The target is a YbjN domain-containing protein from Thermus.

Here is its sequence: MRWLLALGLLLLAPVLGQGQEVRTAVTLEEVEALLQAWGFRHERMEGDGKPYLLLYFGDLKATLKLLLCEDTRCRALLLRAVFTGFTPEDRPDHARLNGWNREKLFSRAYLDEDGDPVLEADLDLEGGVTNEAIRAFLENFRDSMREFTGWIGF

And here is the starting design, a minibinder of 69 residues: MVTEEDLEEFFEKMDKATEDHEKTVREIIEKNGGLTEEALKEILKAYNKFQAQKARLLRLLLRKAGLIS

The two are predicted to dock like this:
């Protein structure tokens, strides 16, 4: 009886510890594994000789880049979405985007050089984050993108 | 629900985007003194913007139809 209880406790420990892993940096492959485990549809892309990820949130797309890298280990994640296809008469103005920045959490909005709205968010891994914090970062940005389409008429 | 008025607006905006694109292409050619290599690069960029405009118009229609969120 006593030994069976001790064995049962040993079998539970790995499950309880998995969601509490703290990361101060990640590789591209580690991020890909998390995306796959969580069911985020993605593709590996290359731009300017550097790999990045393209994430699909329904009909919307975002890029995920790893930044502040020492070799393959990177200390920051950047999510970015560009909303193309506005005419000058239909695009949101700076005041509309400023309203988003005043009222909404988890992202920032601006117009790029072509006048296209952009939504961005970044996650600093310095000091340590859990896998759950990374998942929340992804889910919050996905939800922000969906809300942003209504905000700007995309 | 998509109404007949929604469809009319969609096609009107599609036609306007096409007309604006044609004007843009002509202006690029005039600015560059002909169909130069520089003009071709600008035309390709304009074409990508035109395609994005059509995609956005379709997305708005599909959202109103309840086919996407």

Nobody has measured binding here: every structure and every effect we discuss is a computed prediction.

We begin with R59V, in the binder's second helix. What this substitution produces is weaker predicted binding. The binder's Arg59 lies against the target's Phe154, whereas valine makes no lasting contact, probably because it is too short. The binder's Gln53 gains a hydrogen bond to the backbone of target Phe86, but that does not make up the difference. The starting design remains the template, the best design so far, on which each trial builds.

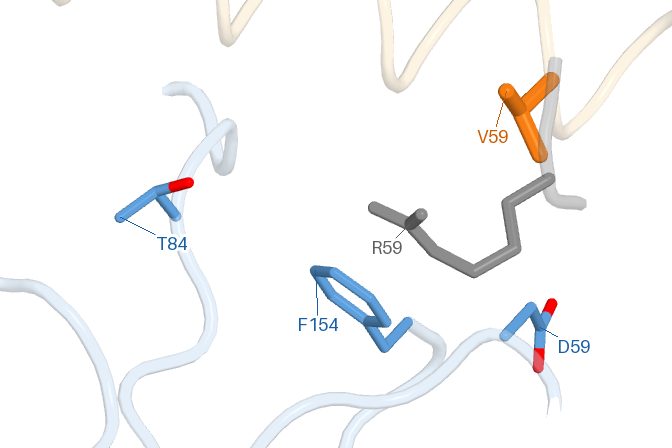
R59V with target Asp59, Thr84 and Phe154, showing the old side chain in gray, the new one in orange and the target's residues in blue. The close-ups each come from a single predicted structure, whose polar contacts are dashed; the text goes by what most predictions agree on, which may be fewer bonds.

Here is the call for A52G, on the same helix: predicted binding is down. The binder's Ala52 rests its methyl group on target Thr84, while glycine only grazes Thr84 and Gly85. Losing that small packing surface may be the cause, and glycine also tends to destabilize a helix. We keep alanine.

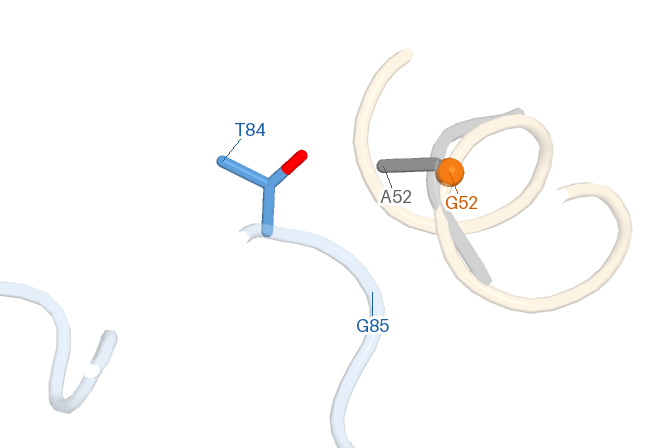
A52G beside target Thr84 and Gly85.

Grafting Q53R onto the template improves its modelled grip on the target. The binder's Gln53 sits against target Gly85, and arginine settles on Thr87 instead, further along the same loop. Its greater reach seems to suit this spot. Arg53 becomes part of the template.

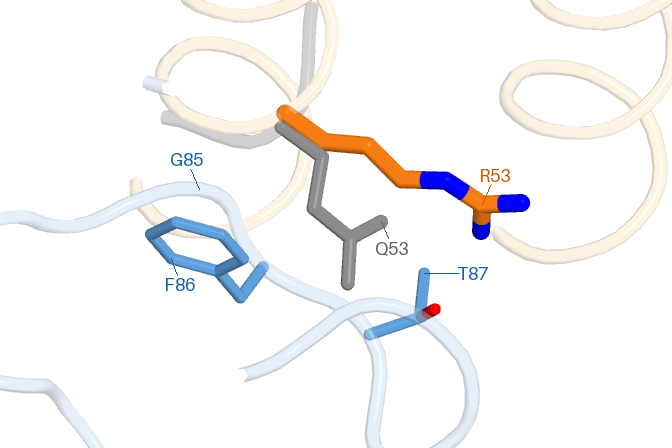
Q53R with the target's Gly85, Phe86 and Thr87.

The computed effect of R63E, toward the end of the second helix, is severely detrimental. In the template, Arg63 forms a salt bridge with target Asp59 and a hydrogen bond to the backbone of target Phe154. Glutamate keeps neither, as we might expect of a negative side chain with no hydrogen to donate. The binder's Leu60 also comes away from target Gly153 and Phe154. New salt bridges from binder Lys49 to target Asp114 and Asp116 do not compensate, so Arg63 stays.

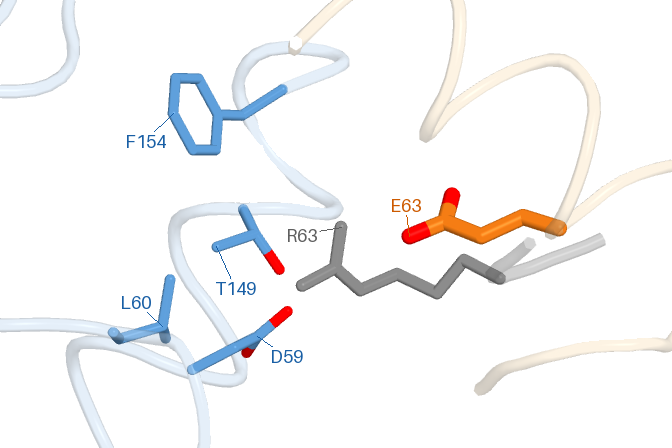
R63E with target Asp59, Leu60, Thr149 and Phe154.

With R56Q, also in the second helix, the binder is predicted to bind less readily. Its Arg56 lies against target Gly85, Phe86 and Phe154, pairs with Asp90, and donates a hydrogen bond to the backbone of Gly153. Glutamine preserves the packing but gives up those polar links, and binder Leu60 loses touch with Gly153. The binder's Arg53 takes over the salt bridge to Asp90, which apparently is not enough. The template is unchanged.

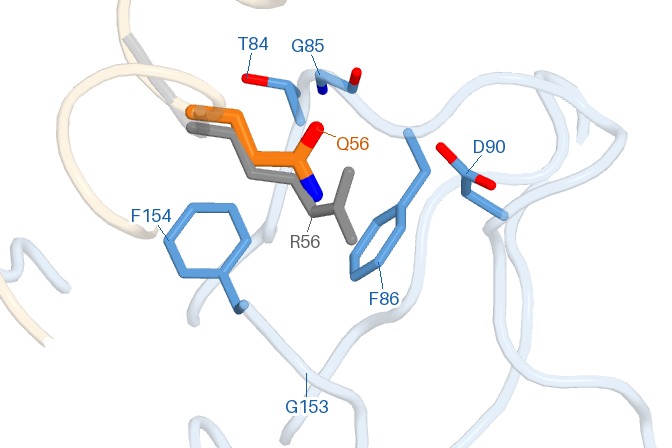
R56Q among target Gly85, Phe86, Asp90, Gly153 and Phe154.

What R56M produces, in the model, is tighter binding. Like glutamine, methionine keeps the packing against target Gly85, Phe86 and Phe154 and loses arginine's polar links, while binder Leu60 again leaves target Gly153. This time the binder's Arg53 both pairs with target Asp90 and hydrogen-bonds to the Gly85 backbone, and binder Lys45 gains a salt bridge to target Asp114.

Glutamine also frees Asp90, so that handover alone cannot explain the gain. More likely it also matters that methionine is nonpolar, a good match for the phenylalanine rings. We carry Met56 forward.

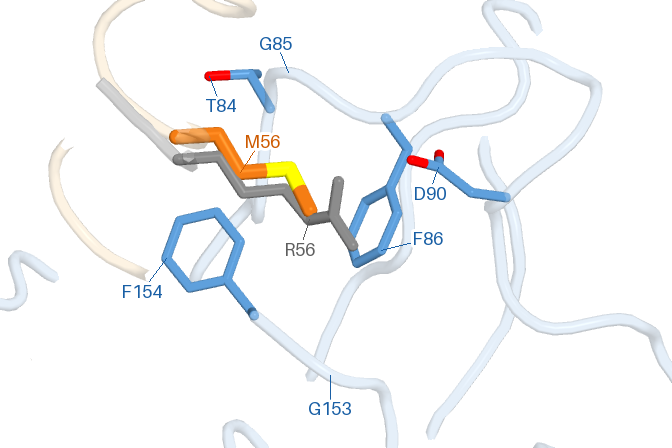
R56M among target Gly85, Phe86, Asp90, Gly153 and Phe154.

The call for R59Y is that predicted binding is sharply down. The template's Arg59 now makes a salt bridge with target Asp59 as well as leaning on Phe154. With tyrosine, the binder cannot be placed reliably, so we have no new contacts to read. An aromatic ring might seem a natural partner for Phe154, but it cannot supply the positive charge, and it may be too rigid. We retain arginine.

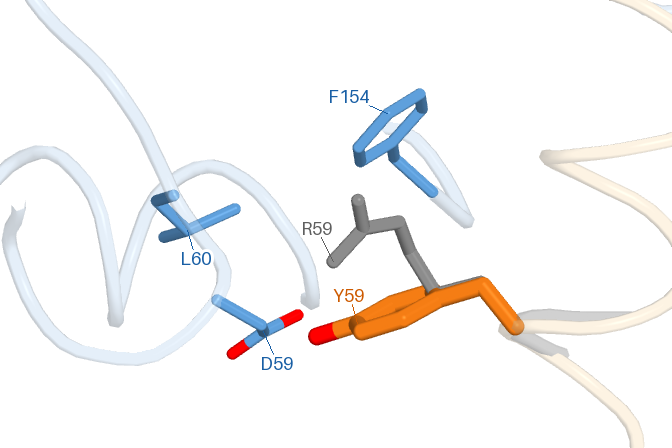
R59Y laid onto the earlier design's pose, with target Asp59, Leu60 and Phe154.

Grafting R63E onto the present template, which carries Met56, greatly loosens its predicted grip. Here the binder's Arg63 hydrogen-bonds to target Thr149 and to the backbone of Phe154, and the glutamate variant finds no dependable docking position. Arginine's partners differ somewhat between the two templates, but the Phe154 backbone is common to both, which suggests a need for a hydrogen-bond donor. The substitution is dropped.

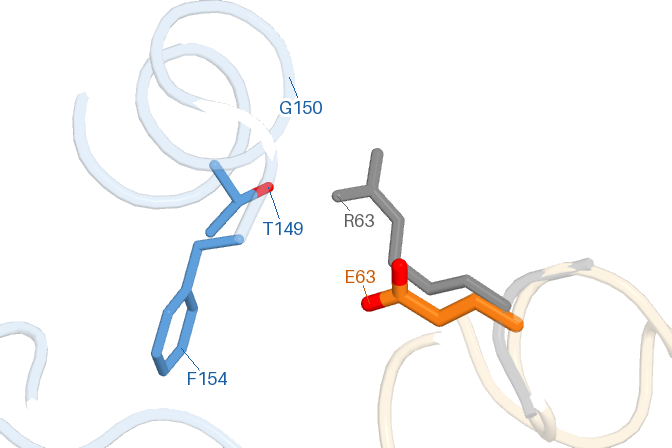
R63E laid onto the earlier design's pose, with target Thr149, Gly150 and Phe154.

The effect of E12R, in the binder's first helix, is predicted to be favorable. Neither glutamate nor arginine stays in contact with the target, so the contacts do not explain this result. A change in overall charge or in the binder's own fold could contribute, though that is conjecture. Arg12 joins the template.

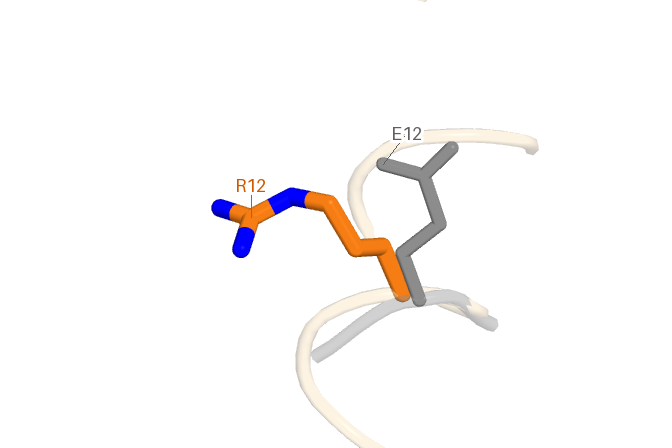
E12R, with no target residue close enough to be drawn.

With K54Q, back in the second helix, the binder is expected to bind less readily. Neither side chain engages the target in a sustained way, but the binder's Arg63 loses a hydrogen bond to the backbone of target Thr149. The cost may therefore be indirect, perhaps through a shift in how the helix sits. Lys54 stays.

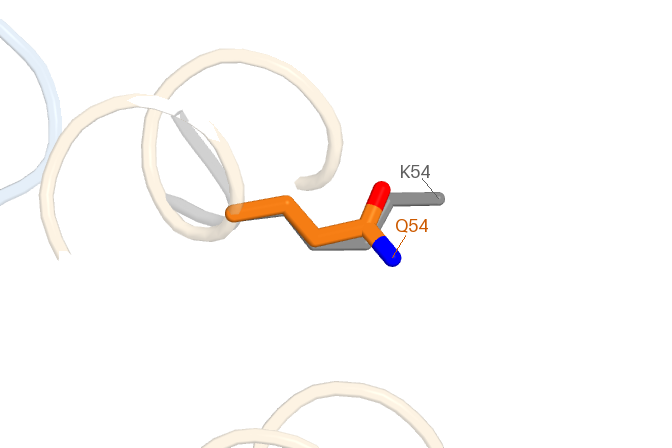
K54Q, with no target residue near enough to appear.

What M56K produces is weaker computed binding. Lysine covers target Gly85, Phe86 and Phe154 as methionine does, and adds a salt bridge to Asp90. Meanwhile the binder's Arg53 loses both its own bridge to Asp90 and its hydrogen bond to the Gly85 backbone. The two positive side chains appear to compete for the same aspartate, so a new salt bridge need not be a net gain. We keep methionine.

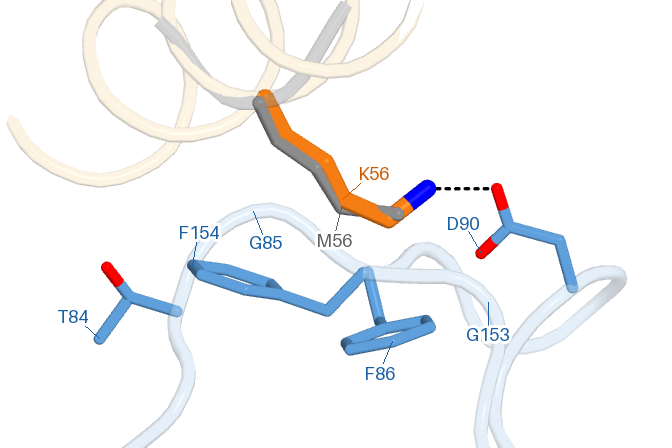
M56K among target Gly85, Phe86, Asp90, Gly153 and Phe154.

Here is the call for A52T: modelled binding is down, and by a lot. The binder's Ala52 fits against target Thr84, and with threonine no trustworthy arrangement of the complex emerges. A branched, polar side chain may crowd that spot. Taken with the glycine trial, this suggests that a methyl group is about the size that fits, and Ala52 remains.

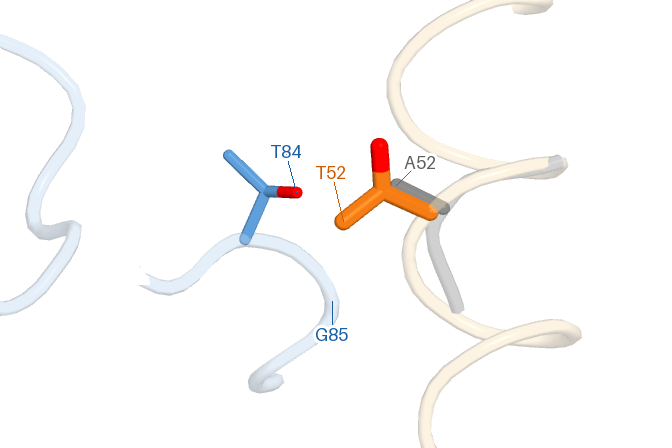
A52T laid onto the earlier design's pose, beside target Thr84 and Gly85.

Grafting M56R onto the template, which restores the starting residue, loosens its predicted grip. Arginine keeps the packing and recovers its salt bridge with target Asp90 and its hydrogen bond to the Gly153 backbone. As in the lysine trial, though, binder Arg53 loses its polar links to target Gly85 and Asp90. That supports the idea of competition, and Met56 stays in the template.

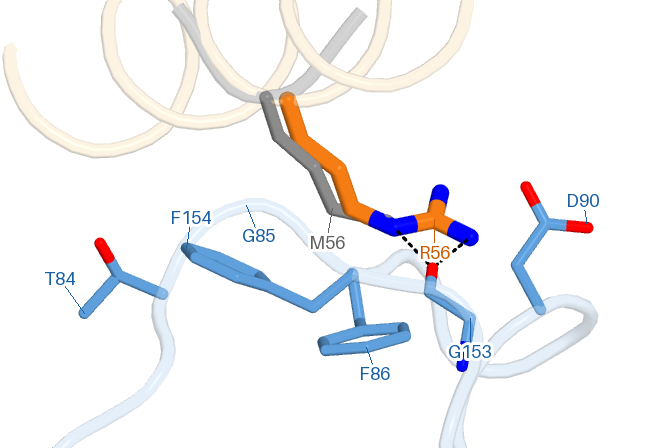
M56R among target Gly85, Phe86, Asp90, Gly153 and Phe154.

The predicted effect of R53Y on binding is strongly detrimental. By now the binder's Arg53 lies along target Gly85 and Thr87, hydrogen-bonds to the Gly85 backbone and pairs with Asp90. Tyrosine leaves the binder's placement uncertain. Presumably a neutral, stiff ring cannot replace a flexible chain that follows the loop and ends in a positive charge. We keep Arg53.

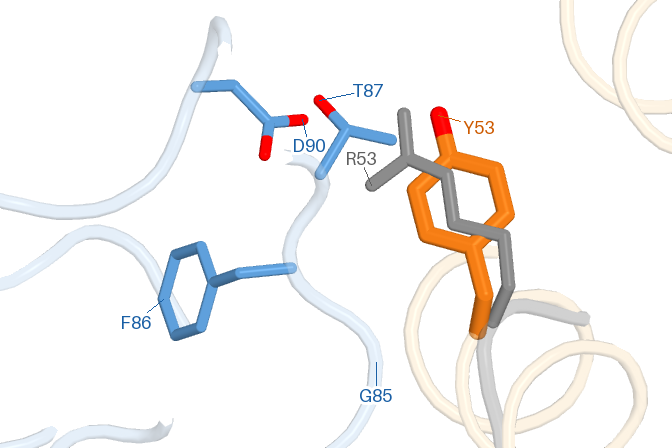
R53Y laid onto the earlier design's pose, with target Gly85, Phe86, Thr87 and Asp90.

With L60Y, in the second helix, the binder is predicted to bind far less readily. Its Leu60 makes a hydrophobic contact with target Phe154, and the tyrosine variant yields no convincing bound structure. The larger ring and its hydroxyl may simply not fit where leucine does. Leucine is retained.

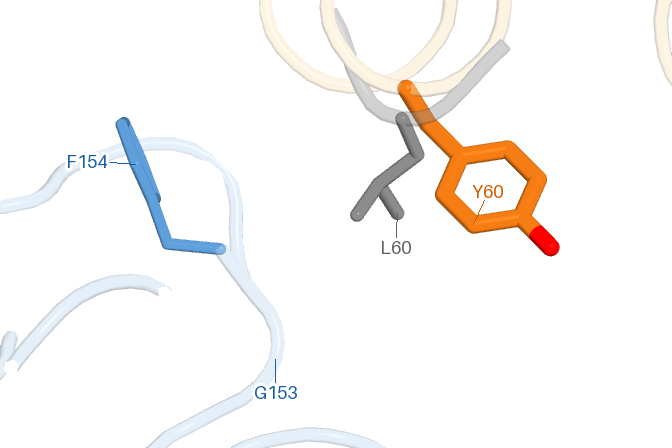
L60Y beside target Gly153 and Phe154.

For R59S, the call is that computed binding is steeply down. The template's Arg59 pairs with target Asp59, rests on Phe154 and hydrogen-bonds to that residue's backbone. With serine, we cannot say where the binder sits. Valine, tyrosine and serine all fall short of arginine, which suggests that this position needs length and positive charge together. The template stands.

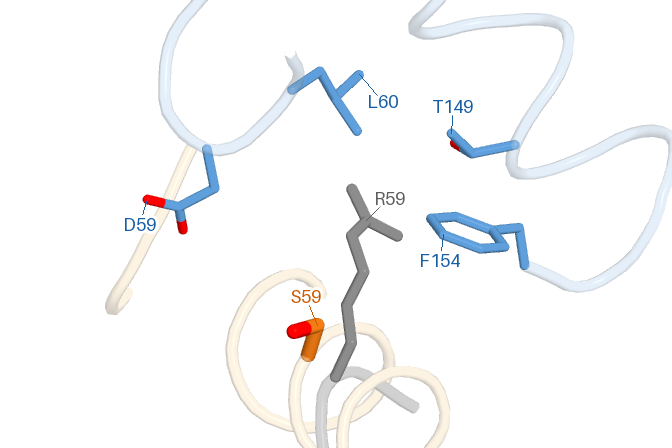
R59S with target Asp59, Leu60, Thr149 and Phe154.

Grafting K49L onto the template's second helix greatly loosens its modelled grip. The binder's Lys49 only brushes target Asp114, yet the leucine variant has no reliable placement. So faint a contact does not explain so large a loss, although a positive charge near that acidic loop residue may help at a distance. Lys49 stays.

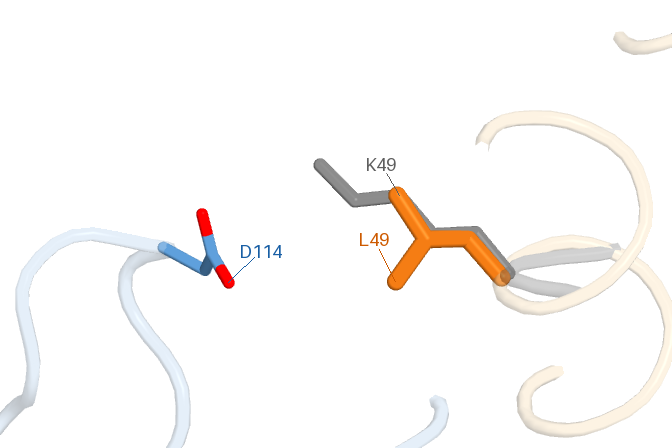
K49L laid onto the earlier design's pose, with target Asp114.

The best design overall therefore carries Q53R, R56M and E12R. It is predicted to bind far better than the starting design, and its interface is modelled with confidence.

Here is its sequence: MVTEEDLEEFFRKMDKATEDHEKTVREIIEKNGGLTEEALKEILKAYNKFQARKAMLLRLLLRKAGLIS

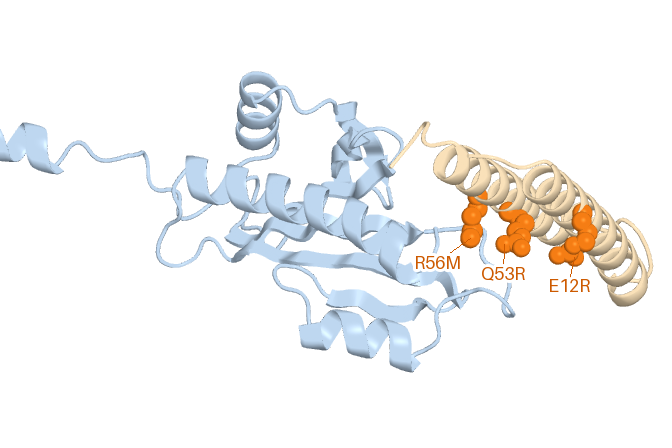
The whole final complex, with the target in pale blue, the binder in pale orange and the side chains that differ from the start as orange spheres.

So what does this target want from a binder? The predictions favor a helix that spans the target's loop from Thr84 to Asp90 and its terminal Phe154. On the binder, that means a small alanine at 52 against Thr84, an arginine at 53 reaching Gly85, Thr87 and Asp90, and nonpolar Met56 and Leu60 against Phe154, with Met56 also covering Phe86. Around this core they favor long, positive side chains: binder Arg59 for target Asp59 and Phe154, and binder Arg63 for target Thr149 and the Phe154 backbone. Binder Lys45 pairs with target Asp114, though no trial tests it. The binder's Arg12, Lys49 and Lys54 are also preferred, for less clear reasons.

On the binder, the predictions argue against shrinking or enlarging position 52, putting tyrosine at 53, 59 or 60, shortening 59, or placing an acid at 63. At 56 they disfavor polar and positive side chains alike, and prefer a flexible, nonpolar one that leaves the target's Asp90 to the binder's Arg53.